Editing an antibody Fv against the BRCT domain of mouse BARD1

The surface covered by the binder was a short, largely hydrophobic helix, together with a neighbouring strand and loops that carry polar and acidic side chains. It belongs to a BRCT domain of mouse BRCA1-associated RING domain protein 1 (BARD1), and the binder was an antibody Fv. Nothing was tested at the bench: all structures and effects on binding were a model's predictions.

Target sequence: NTGQRKNGPLVFIGSGLSSQQQKMLSKLETVLKAKKCMEFDSTVTHVIVPDEEAQSTLKCMLGILSGCWILKFDWVKACLDSKVREQEEKYEV

Starting Fv: VH: QVQLQQWGAGLLKPSETLSLTCAVYGGSFSRYLLSWIRQPPGKGLEWIGEIFGGGDTLYNPSLKSRVTMSVDTSKNQFSLKVSSVTAADTAVYFCARRRFSNAALQVWGKGTTVTVSS VL: QSVLTQPPSASGTPGQRVSISCSGSSSKDVIGIVWWYQQLPGTAPKLLIFKKNERPSGVPDRFSGSKSGTSASLAISGLRSEDEADYYCAAVDLSEAHRVFGTGTKVTVL

Computed backbone of the complex, before any changes:
Amino acid sequence: NTGQRKNGPLVFIGSGLSSQQQKMLSKLETVLKAKKCMEFDSTVTHVIVPDEEAQSTLKCMLGILSGCWILKFDWVKACLDSKVREQEEKYEV
Amino acid sequence: QVQLQQWGAGLLKPSETLSLTCAVYGGSFSRYLLSWIRQPPGKGLEWIGEIFGGGDTLYNPSLKSRVTMSVDTSKNQFSLKVSSVTAADTAVYFCARRRFSNAALQVWGKGTTVTVSS
Amino acid sequence: QSVLTQPPSASGTPGQRVSISCSGSSSKDVIGIVWWYQQLPGTAPKLLIFKKNERPSGVPDRFSGSKSGTSASLAISGLRSEDEADYYCAAVDLSEAHRVFGTGTKVTVL
Repeated sequence: NTGQRKNGPLVFIGSGLSSQQQKMLSKLETVLKAKKCMEFDSTVTHVIVPDEEAQSTLKCMLGILSGCWILKFDWVKACLDSKVREQEEKYEV
Repeated sequence: QVQLQQWGAGLLKPSETLSLTCAVYGGSFSRYLLSWIRQPPGKGLEWIGEIFGGGDTLYNPSLKSRVTMSVDTSKNQFSLKVSSVTAADTAVYFCARRRFSNAALQVWGKGTTVTVSS
Repeated sequence: QSVLTQPPSASGTPGQRVSISCSGSSSKDVIGIVWWYQQLPGTAPKLLIFKKNERPSGVPDRFSGSKSGTSASLAISGLRSEDEADYYCAAVDLSEAHRVFGTGTKVTVL
């Protein structure tokens, strides 16, 4: 259980995001050379939610079961500001 | 260093409610989830569900109507209740813990044997 | 309901290689990332393989995992008497949002 910060493809999915937030997540896809999925699959690594508490969405449930990072949208803002992958731990729901 | 200790009533009659507790010692509570898994005699493993420290739950759809899990964060204790038991609920019940960010269940309790009389 | 099917048994002599298959019944959504557990008699399961082919500290490298399509495999090379145990694969059923364990394989060392 040691590989959470190791190199590997980053795959994002947004859950309940506004269209503005989706655009910001797409910008982050470019900045971090990541991928963005519209439907959850087994490659997903990060589920991004719009605020402090995620609602019980299917995407969040699948992310929890699959061991994904479940992160507040502030993680996306921080990564866009710094242009690097910020530590996920600070932004966990 | 993390340890899981399990306890609860091991002998039940049909229609009673199974109640088990799992306590977490020697480690952080944040960013971990606890699962319950059962194993009937001579059979395989069946996932029952998992719970956050904040109380959110996910249940196996086939058991959801009879299962309740809860947490007492002040005691680092997690509880499993299975209502209306029958002989089919006879099994060893395990609690197991994982990191939020890793799907694999790495730390397991020793199991509690539950027998439902026929 | 998703099923992860394993052979009920497998056997070998010391030093041989044993492979255990784990197959999803009909959905690629079940065989995404597969974990493997070893269960010695009378004990709780112990994690052997996670994230395709990663091993926790203390698990020897003669245990390895692989995946192809809707099937995954655990290999035990250099079989030893202490490897006699039950082995289970596990995955997440993405369509029903729950964990699934395989049917289990008893490995016997002859």

Residues are numbered sequentially along each chain, not by an antibody convention. A script chose the edits, and each candidate was built on and compared with the best design so far, called the reference.

The first candidate carried heavy-chain L33I in CDR-H1, where the leucine grazed target Ile64. It was inferior to the starting design by the score and was dropped. No reliable binding pose emerged. Isoleucine branches closer to the backbone than leucine and may have fitted the site less well.

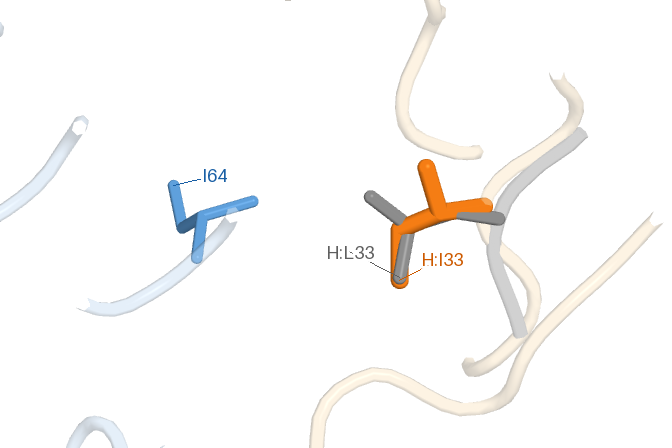
Heavy-chain L33I is overlaid on the earlier pose near target Ile64, with the old side chain gray, the new one orange and the target blue. Only one of the repeated predictions is pictured each time, with dashes for its possible hydrogen bonds; the text goes by what most predictions agree on, which may be fewer bonds.

Heavy-chain N102K replaced a CDR-H3 asparagine that lightly touched target Gly67. The edit was predicted to be harmful, and the starting design remained the reference. The Fv could not be placed with confidence, so no contacts were available to explain the result.

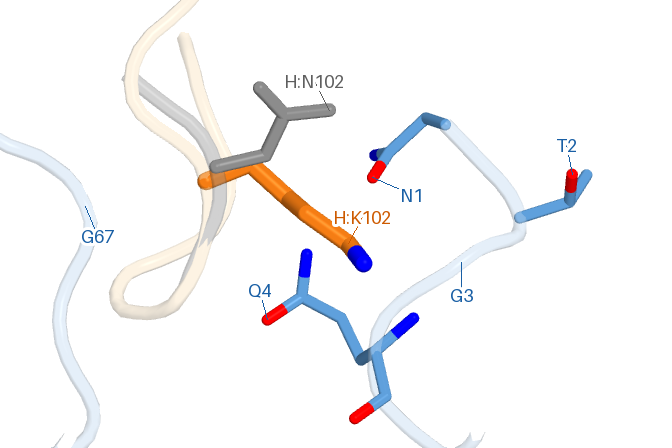
Heavy-chain N102K is overlaid on the earlier pose beside target Asn1 to Gln4 and Gly67.

The next candidate combined heavy-chain F100Y with light-chain L94I + H98T. Heavy-chain Phe100 in CDR-H3 had rested against target Ile64. In CDR-L3, light-chain Leu94 had covered target Phe40, Asp41 and Ser42, while light-chain His98 skimmed target Leu65. Superior by the score, this candidate became the reference.

The pose shifted, leaving heavy-chain Tyr100 only glancing contacts with target Ile64, Gly67 and Cys68. Light-chain Thr98 still skimmed Leu65, and light-chain Ile94 kept the loop contacts while adding target Leu62. That extra hydrophobic packing may have helped, but no single edit could be credited.

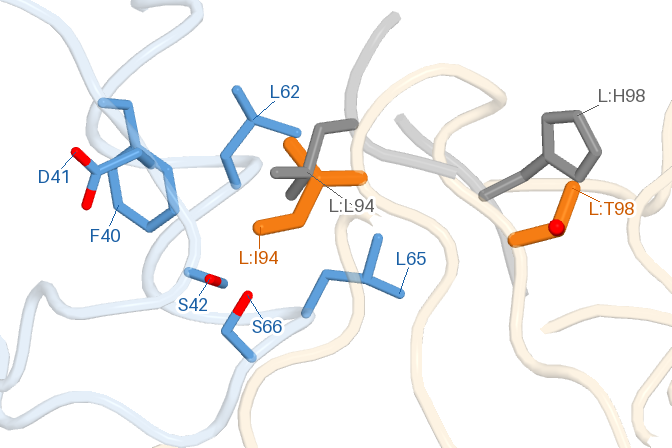
Light-chain L94I + H98T is shown with target Phe40, Asp41, Ser42, Leu62 and Leu65.

Heavy-chain R98Y + S101F put two aromatic rings into CDR-H3. The arginine had hydrogen-bonded to the backbone of target Ile64, and the serine had brushed target Gly67. The pair was predicted to be very harmful and was discarded. It gave no dependable pose, perhaps because tyrosine could not reproduce the arginine's bond, although the bulk of phenylalanine could also have contributed.

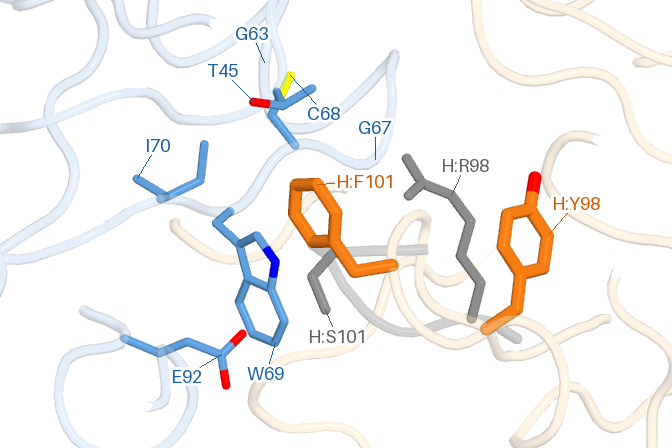
Heavy-chain R98Y + S101F is overlaid on the earlier pose near target Gly67, Cys68, Trp69 and Glu92.

Heavy-chain L58Y + S101Q came with light-chain V92Q. The leucine in CDR-H2 and the valine in CDR-L3 had both packed against target Leu65, while the serine lay at the edge of target Gly67. By the score this candidate was far inferior, and the reference stood. Its placement was uncertain. Larger, more polar side chains plausibly spoiled the hydrophobic enclosure around Leu65, though the three effects could not be separated.

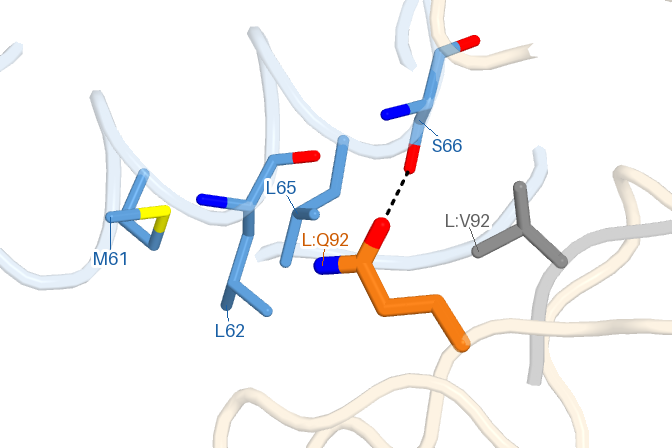
Light-chain V92Q is shown with target Met61, Leu62, Leu65 and Ser66.

Light-chain V30S + K51R changed residues in CDR-L1 and CDR-L2 that had no steady contact with the target. The pair was predicted to be helpful, and both edits entered the reference. Light-chain Ser30 stayed out of contact, but light-chain Arg51 hydrogen-bonded to target Asn1 and to the backbone of target Gly3, against which it also packed. Arginine offers more hydrogen-bonding directions than lysine, but chain ends are often mobile, so these contacts were only a tentative explanation.

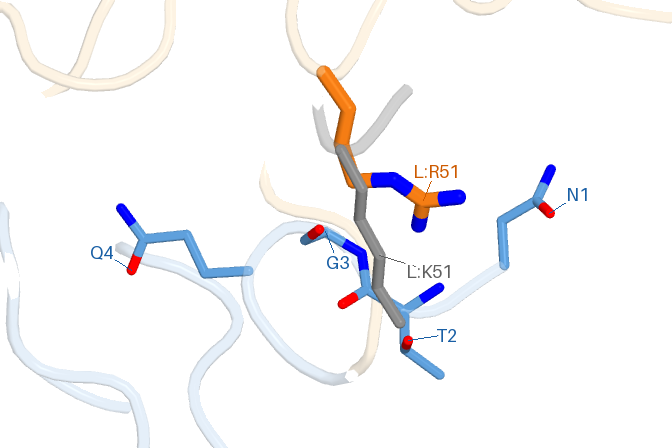
Light-chain K51R is shown with target Asn1, Thr2, Gly3 and Gln4.

Heavy-chain L58N exchanged the CDR-H2 leucine lying against target Leu65 for an amide of similar size. The model predicted severe harm, and the edit was rejected. No convincing pose was found. Since the candidate containing tyrosine here had also fared badly, the position probably needed a nonpolar side chain of about leucine's shape.

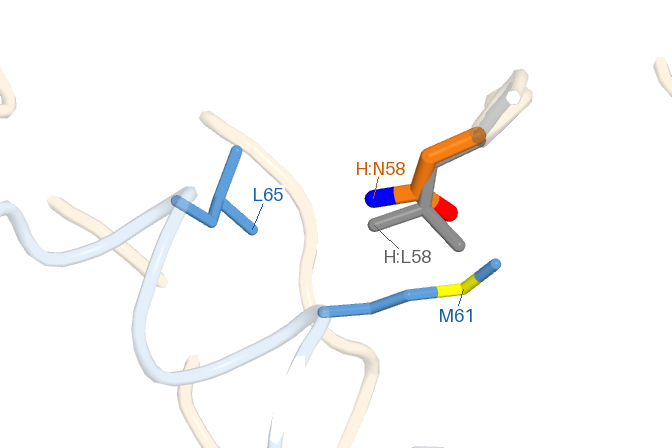
Heavy-chain L58N is overlaid on the earlier pose beside target Met61 and Leu65.

Heavy-chain N102E was combined with light-chain I33V + I94L. Heavy-chain Asn102 now grazed target Gly3, light-chain Ile33 met target Gln4, and light-chain Ile94 covered target Phe40 to Ser42 and Leu62. The candidate was about level with the reference and was not adopted.

The glutamate just reached target Gly67, the valine had no steady partner, and the leucine gave up Leu62. Elsewhere, heavy-chain Arg31 and Ser101 gained hydrogen bonds to target Glu92 and Lys6, respectively. Gains may have offset losses, or these peripheral contacts may have mattered little.

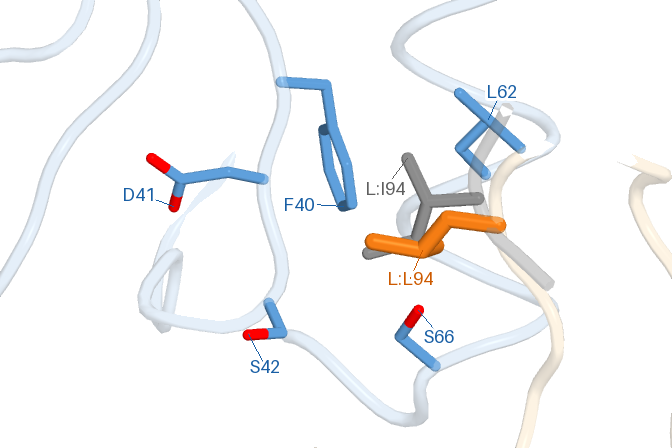
Light-chain I94L is shown with target Phe40, Asp41, Ser42 and Leu62.

Heavy-chain A103L enlarged a CDR-H3 residue that sat against target Ser66. The result was inferior by the score, so alanine stayed. Leucine reached both Ser66 and Gly67 of the target, but the pose moved and light-chain Ile94 lost target Leu62, among other changes. The larger side chain probably displaced the Fv, and new contacts from heavy-chain Arg31 apparently did not compensate.

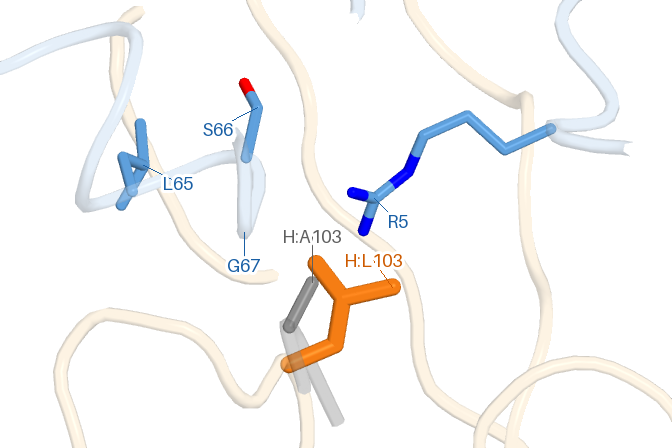
Heavy-chain A103L is shown with target Arg5, Leu65, Ser66 and Gly67.

Light-chain R51G removed the side chain that bonded to target Asn1 and Gly3. This was predicted to be harmless, though no improvement, and the reference kept its arginine. Glycine made no lasting contact, and heavy-chain Ser101 also let go of target Thr2. The target's N-terminus therefore seemed to contribute little, which weakened it as an explanation for the earlier gain from light-chain V30S + K51R.

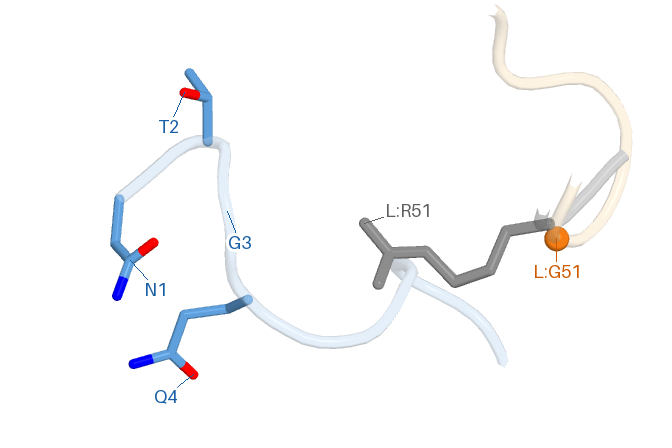
Light-chain R51G is shown with target Asn1 to Gln4.

Heavy-chain R98I replaced the arginine that bonded to the backbone of target Ile64 and leaned on target Leu65. The score placed the candidate far below the reference, and it was set aside. In a shifted pose, isoleucine made only faint contact with target Met61. Backbone carbonyls near the end of a helix often lack partners within it, and an aliphatic side chain cannot donate a hydrogen bond to them. Loss of that bond was the likely cause, consistent with the earlier candidate bearing tyrosine here.

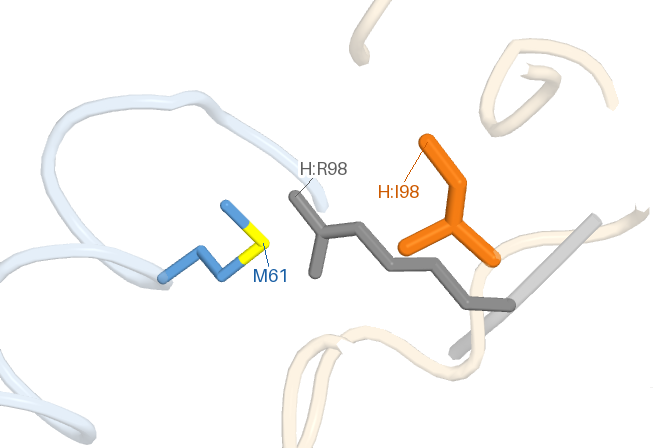
Heavy-chain R98I is shown near target Met61, with the old binder overlaid on the new pose.

Heavy-chain R31G + D56N + Y100L altered all three heavy-chain CDRs. The arginine had formed a salt bridge with target Glu92 and a hydrogen bond to the backbone of target Val93. The aspartate had no steady partner, and the tyrosine by now lay against target Ile64. Together the edits were predicted to be neutral, and none was kept. Neither glycine nor asparagine held a contact, while leucine brushed target Ile64, Gly67 and Glu92. The lost salt bridge was probably worth little, as is common for ion pairs at the rim of an interface.

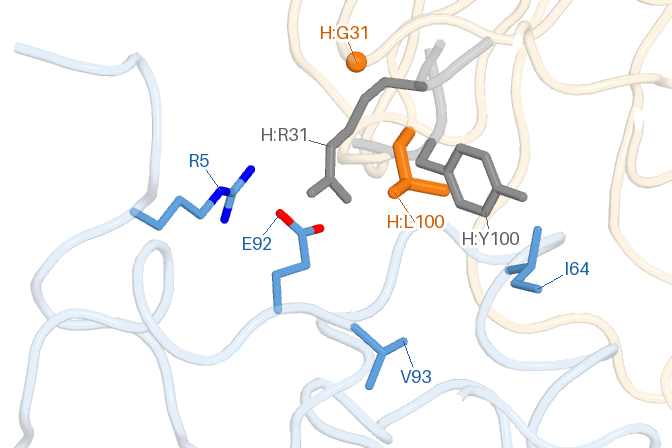
Heavy-chain R31G + Y100L is shown with target Arg5, Ile64, Glu92 and Val93.

Heavy-chain N102R returned to the CDR-H3 asparagine that grazed target Gly3. This candidate was far superior by the score and became the reference. Arginine packed against target Trp69, and the pose shifted. Heavy-chain Arg98 gained a hydrogen bond to the backbone of target Leu65, heavy-chain Arg99 formed a salt bridge with target Glu92, and heavy-chain Tyr100 reached target Ala54. Contacts with target Thr2 and Gly3 were lost, as was that of heavy-chain Ala103 with target Ser66.

The flat guanidinium group can stack on a tryptophan ring, which may have favored the new arrangement. Positive charge alone seemed insufficient, because lysine here had been predicted to be harmful, albeit in an earlier reference.

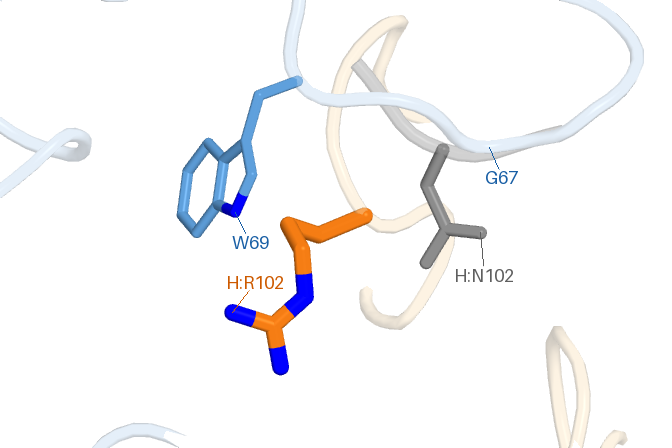
Heavy-chain N102R is shown with target Gly67 and Trp69, with the old binder overlaid on the new pose.

Heavy-chain S101D + R102F changed two residues that lay against target Trp69. The serine also touched target Glu92 and hydrogen-bonded to the backbone of target Ile70. The predicted harm was large, and neither edit was retained. The Fv moved, bringing aspartate to target Arg5 and phenylalanine to target Gly3 and Gln4, and heavy-chain Arg98 lost its bond to target Leu65. Repulsion between the aspartate and Glu92, removal of the arginine from Trp69, or both could have been responsible.

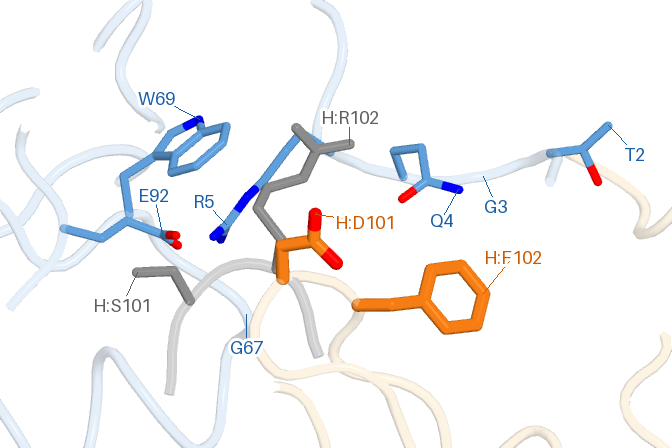
Heavy-chain S101D + R102F is shown with target Gly3, Gln4, Arg5, Trp69 and Glu92.

Light-chain G32T added a side chain at a CDR-L1 position in slight contact with target Ser42. The score hardly moved, and the reference was unchanged. Threonine touched Ser42 just as lightly, which suggested a tolerant edge position. A salt bridge appeared between heavy-chain Arg102 and target Glu92 without evident benefit.

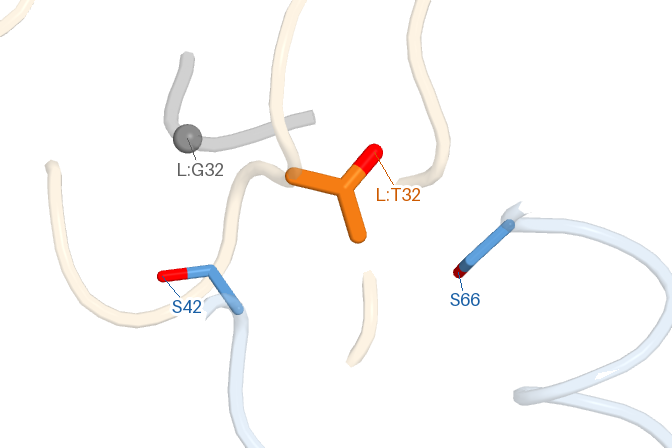
Light-chain G32T is shown with target Ser42 and Ser66.

Light-chain A97L enlarged a CDR-L3 alanine that skimmed target Leu58, Leu62 and Leu65. It was predicted to be harmless but no better, and was not carried forward. The leucine packed against target Leu58 and Leu62, and light-chain Ile94 regained the latter. The contacts did not explain why this added packing brought no gain.

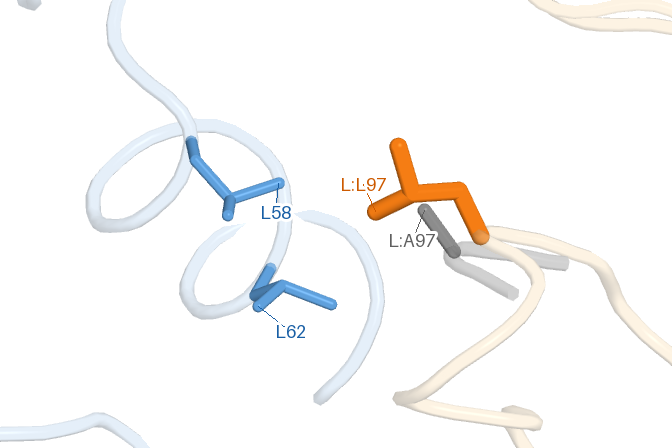
Light-chain A97L is shown with target Leu58 and Leu62.

Heavy-chain D56N + Y100R + R102I changed CDR-H2 and CDR-H3 together. The aspartate now hydrogen-bonded to target Ser56 and touched target Met61, the tyrosine covered target Ala54 and Ile64, and the arginine lay on target Trp69. The candidate was far inferior by the score and was discarded. It yielded no trustworthy pose. Removing heavy-chain Arg102 was a plausible cause, but placing a charge beside Ile64 could also have hurt. Nor could heavy-chain D56N be cleared, since it had been tolerated only when that position lacked a partner.

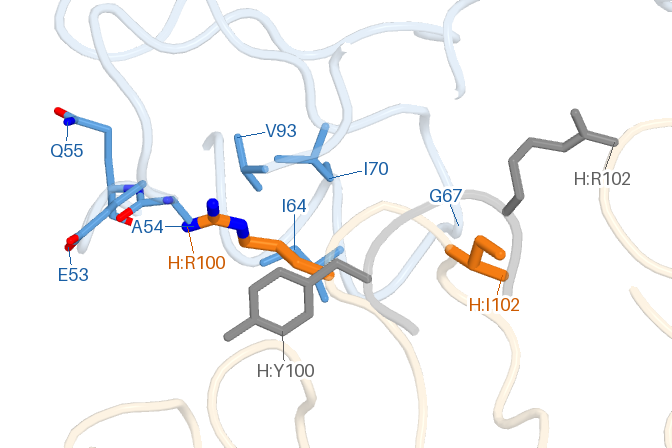
Heavy-chain Y100R + R102I is overlaid on the earlier pose near target Ala54, Ile64, Gly67 and Ile70.

The best design overall carried heavy-chain F100Y + N102R and light-chain V30S + K51R + L94I + H98T. It was far superior to the starting Fv by the score, and its interface was predicted with confidence.

Final Fv: VH: QVQLQQWGAGLLKPSETLSLTCAVYGGSFSRYLLSWIRQPPGKGLEWIGEIFGGGDTLYNPSLKSRVTMSVDTSKNQFSLKVSSVTAADTAVYFCARRRYSRAALQVWGKGTTVTVSS VL: QSVLTQPPSASGTPGQRVSISCSGSSSKDSIGIVWWYQQLPGTAPKLLIFRKNERPSGVPDRFSGSKSGTSASLAISGLRSEDEADYYCAAVDISEATRVFGTGTKVTVL

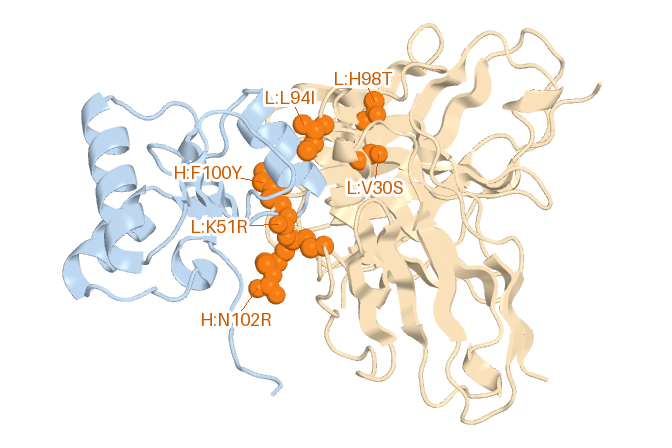
The whole final complex is shown with the target pale blue, the binder pale orange and the side chains that differ from the start as orange spheres.

The predictions favored a binder that covered the target helix with nonpolar side chains and offered hydrogen-bond donors to its backbone. Heavy-chain Leu33, Phe52 and Leu58 and light-chain Val92 surrounded the patch formed by target Met61, Ile64 and Leu65, and single edits supported keeping both binder leucines. Heavy-chain position 98 called for arginine, which bonded to the backbone of target Ile64 and Leu65. Light-chain Arg99 made a similar bond but was never edited.

Beside the helix, the clearest predicted gain came from arginine at heavy-chain position 102, against target Trp69. Small neighbours suited it: alanine was preferred to leucine at heavy-chain position 103, and every candidate lacking heavy-chain Ser101 fared badly, although that serine was never changed alone. Either leucine or isoleucine at light-chain position 94 covered the target loop from Phe40 to Ser42.

The predictions argued against polar replacements in the packing around target Leu65, against removing heavy-chain Arg98 or Arg102, and against added bulk at the small CDR-H3 positions. They gave little reason to pursue the target's N-terminus, further salt bridges to target Glu92 or extra packing on target Leu58 and Leu62.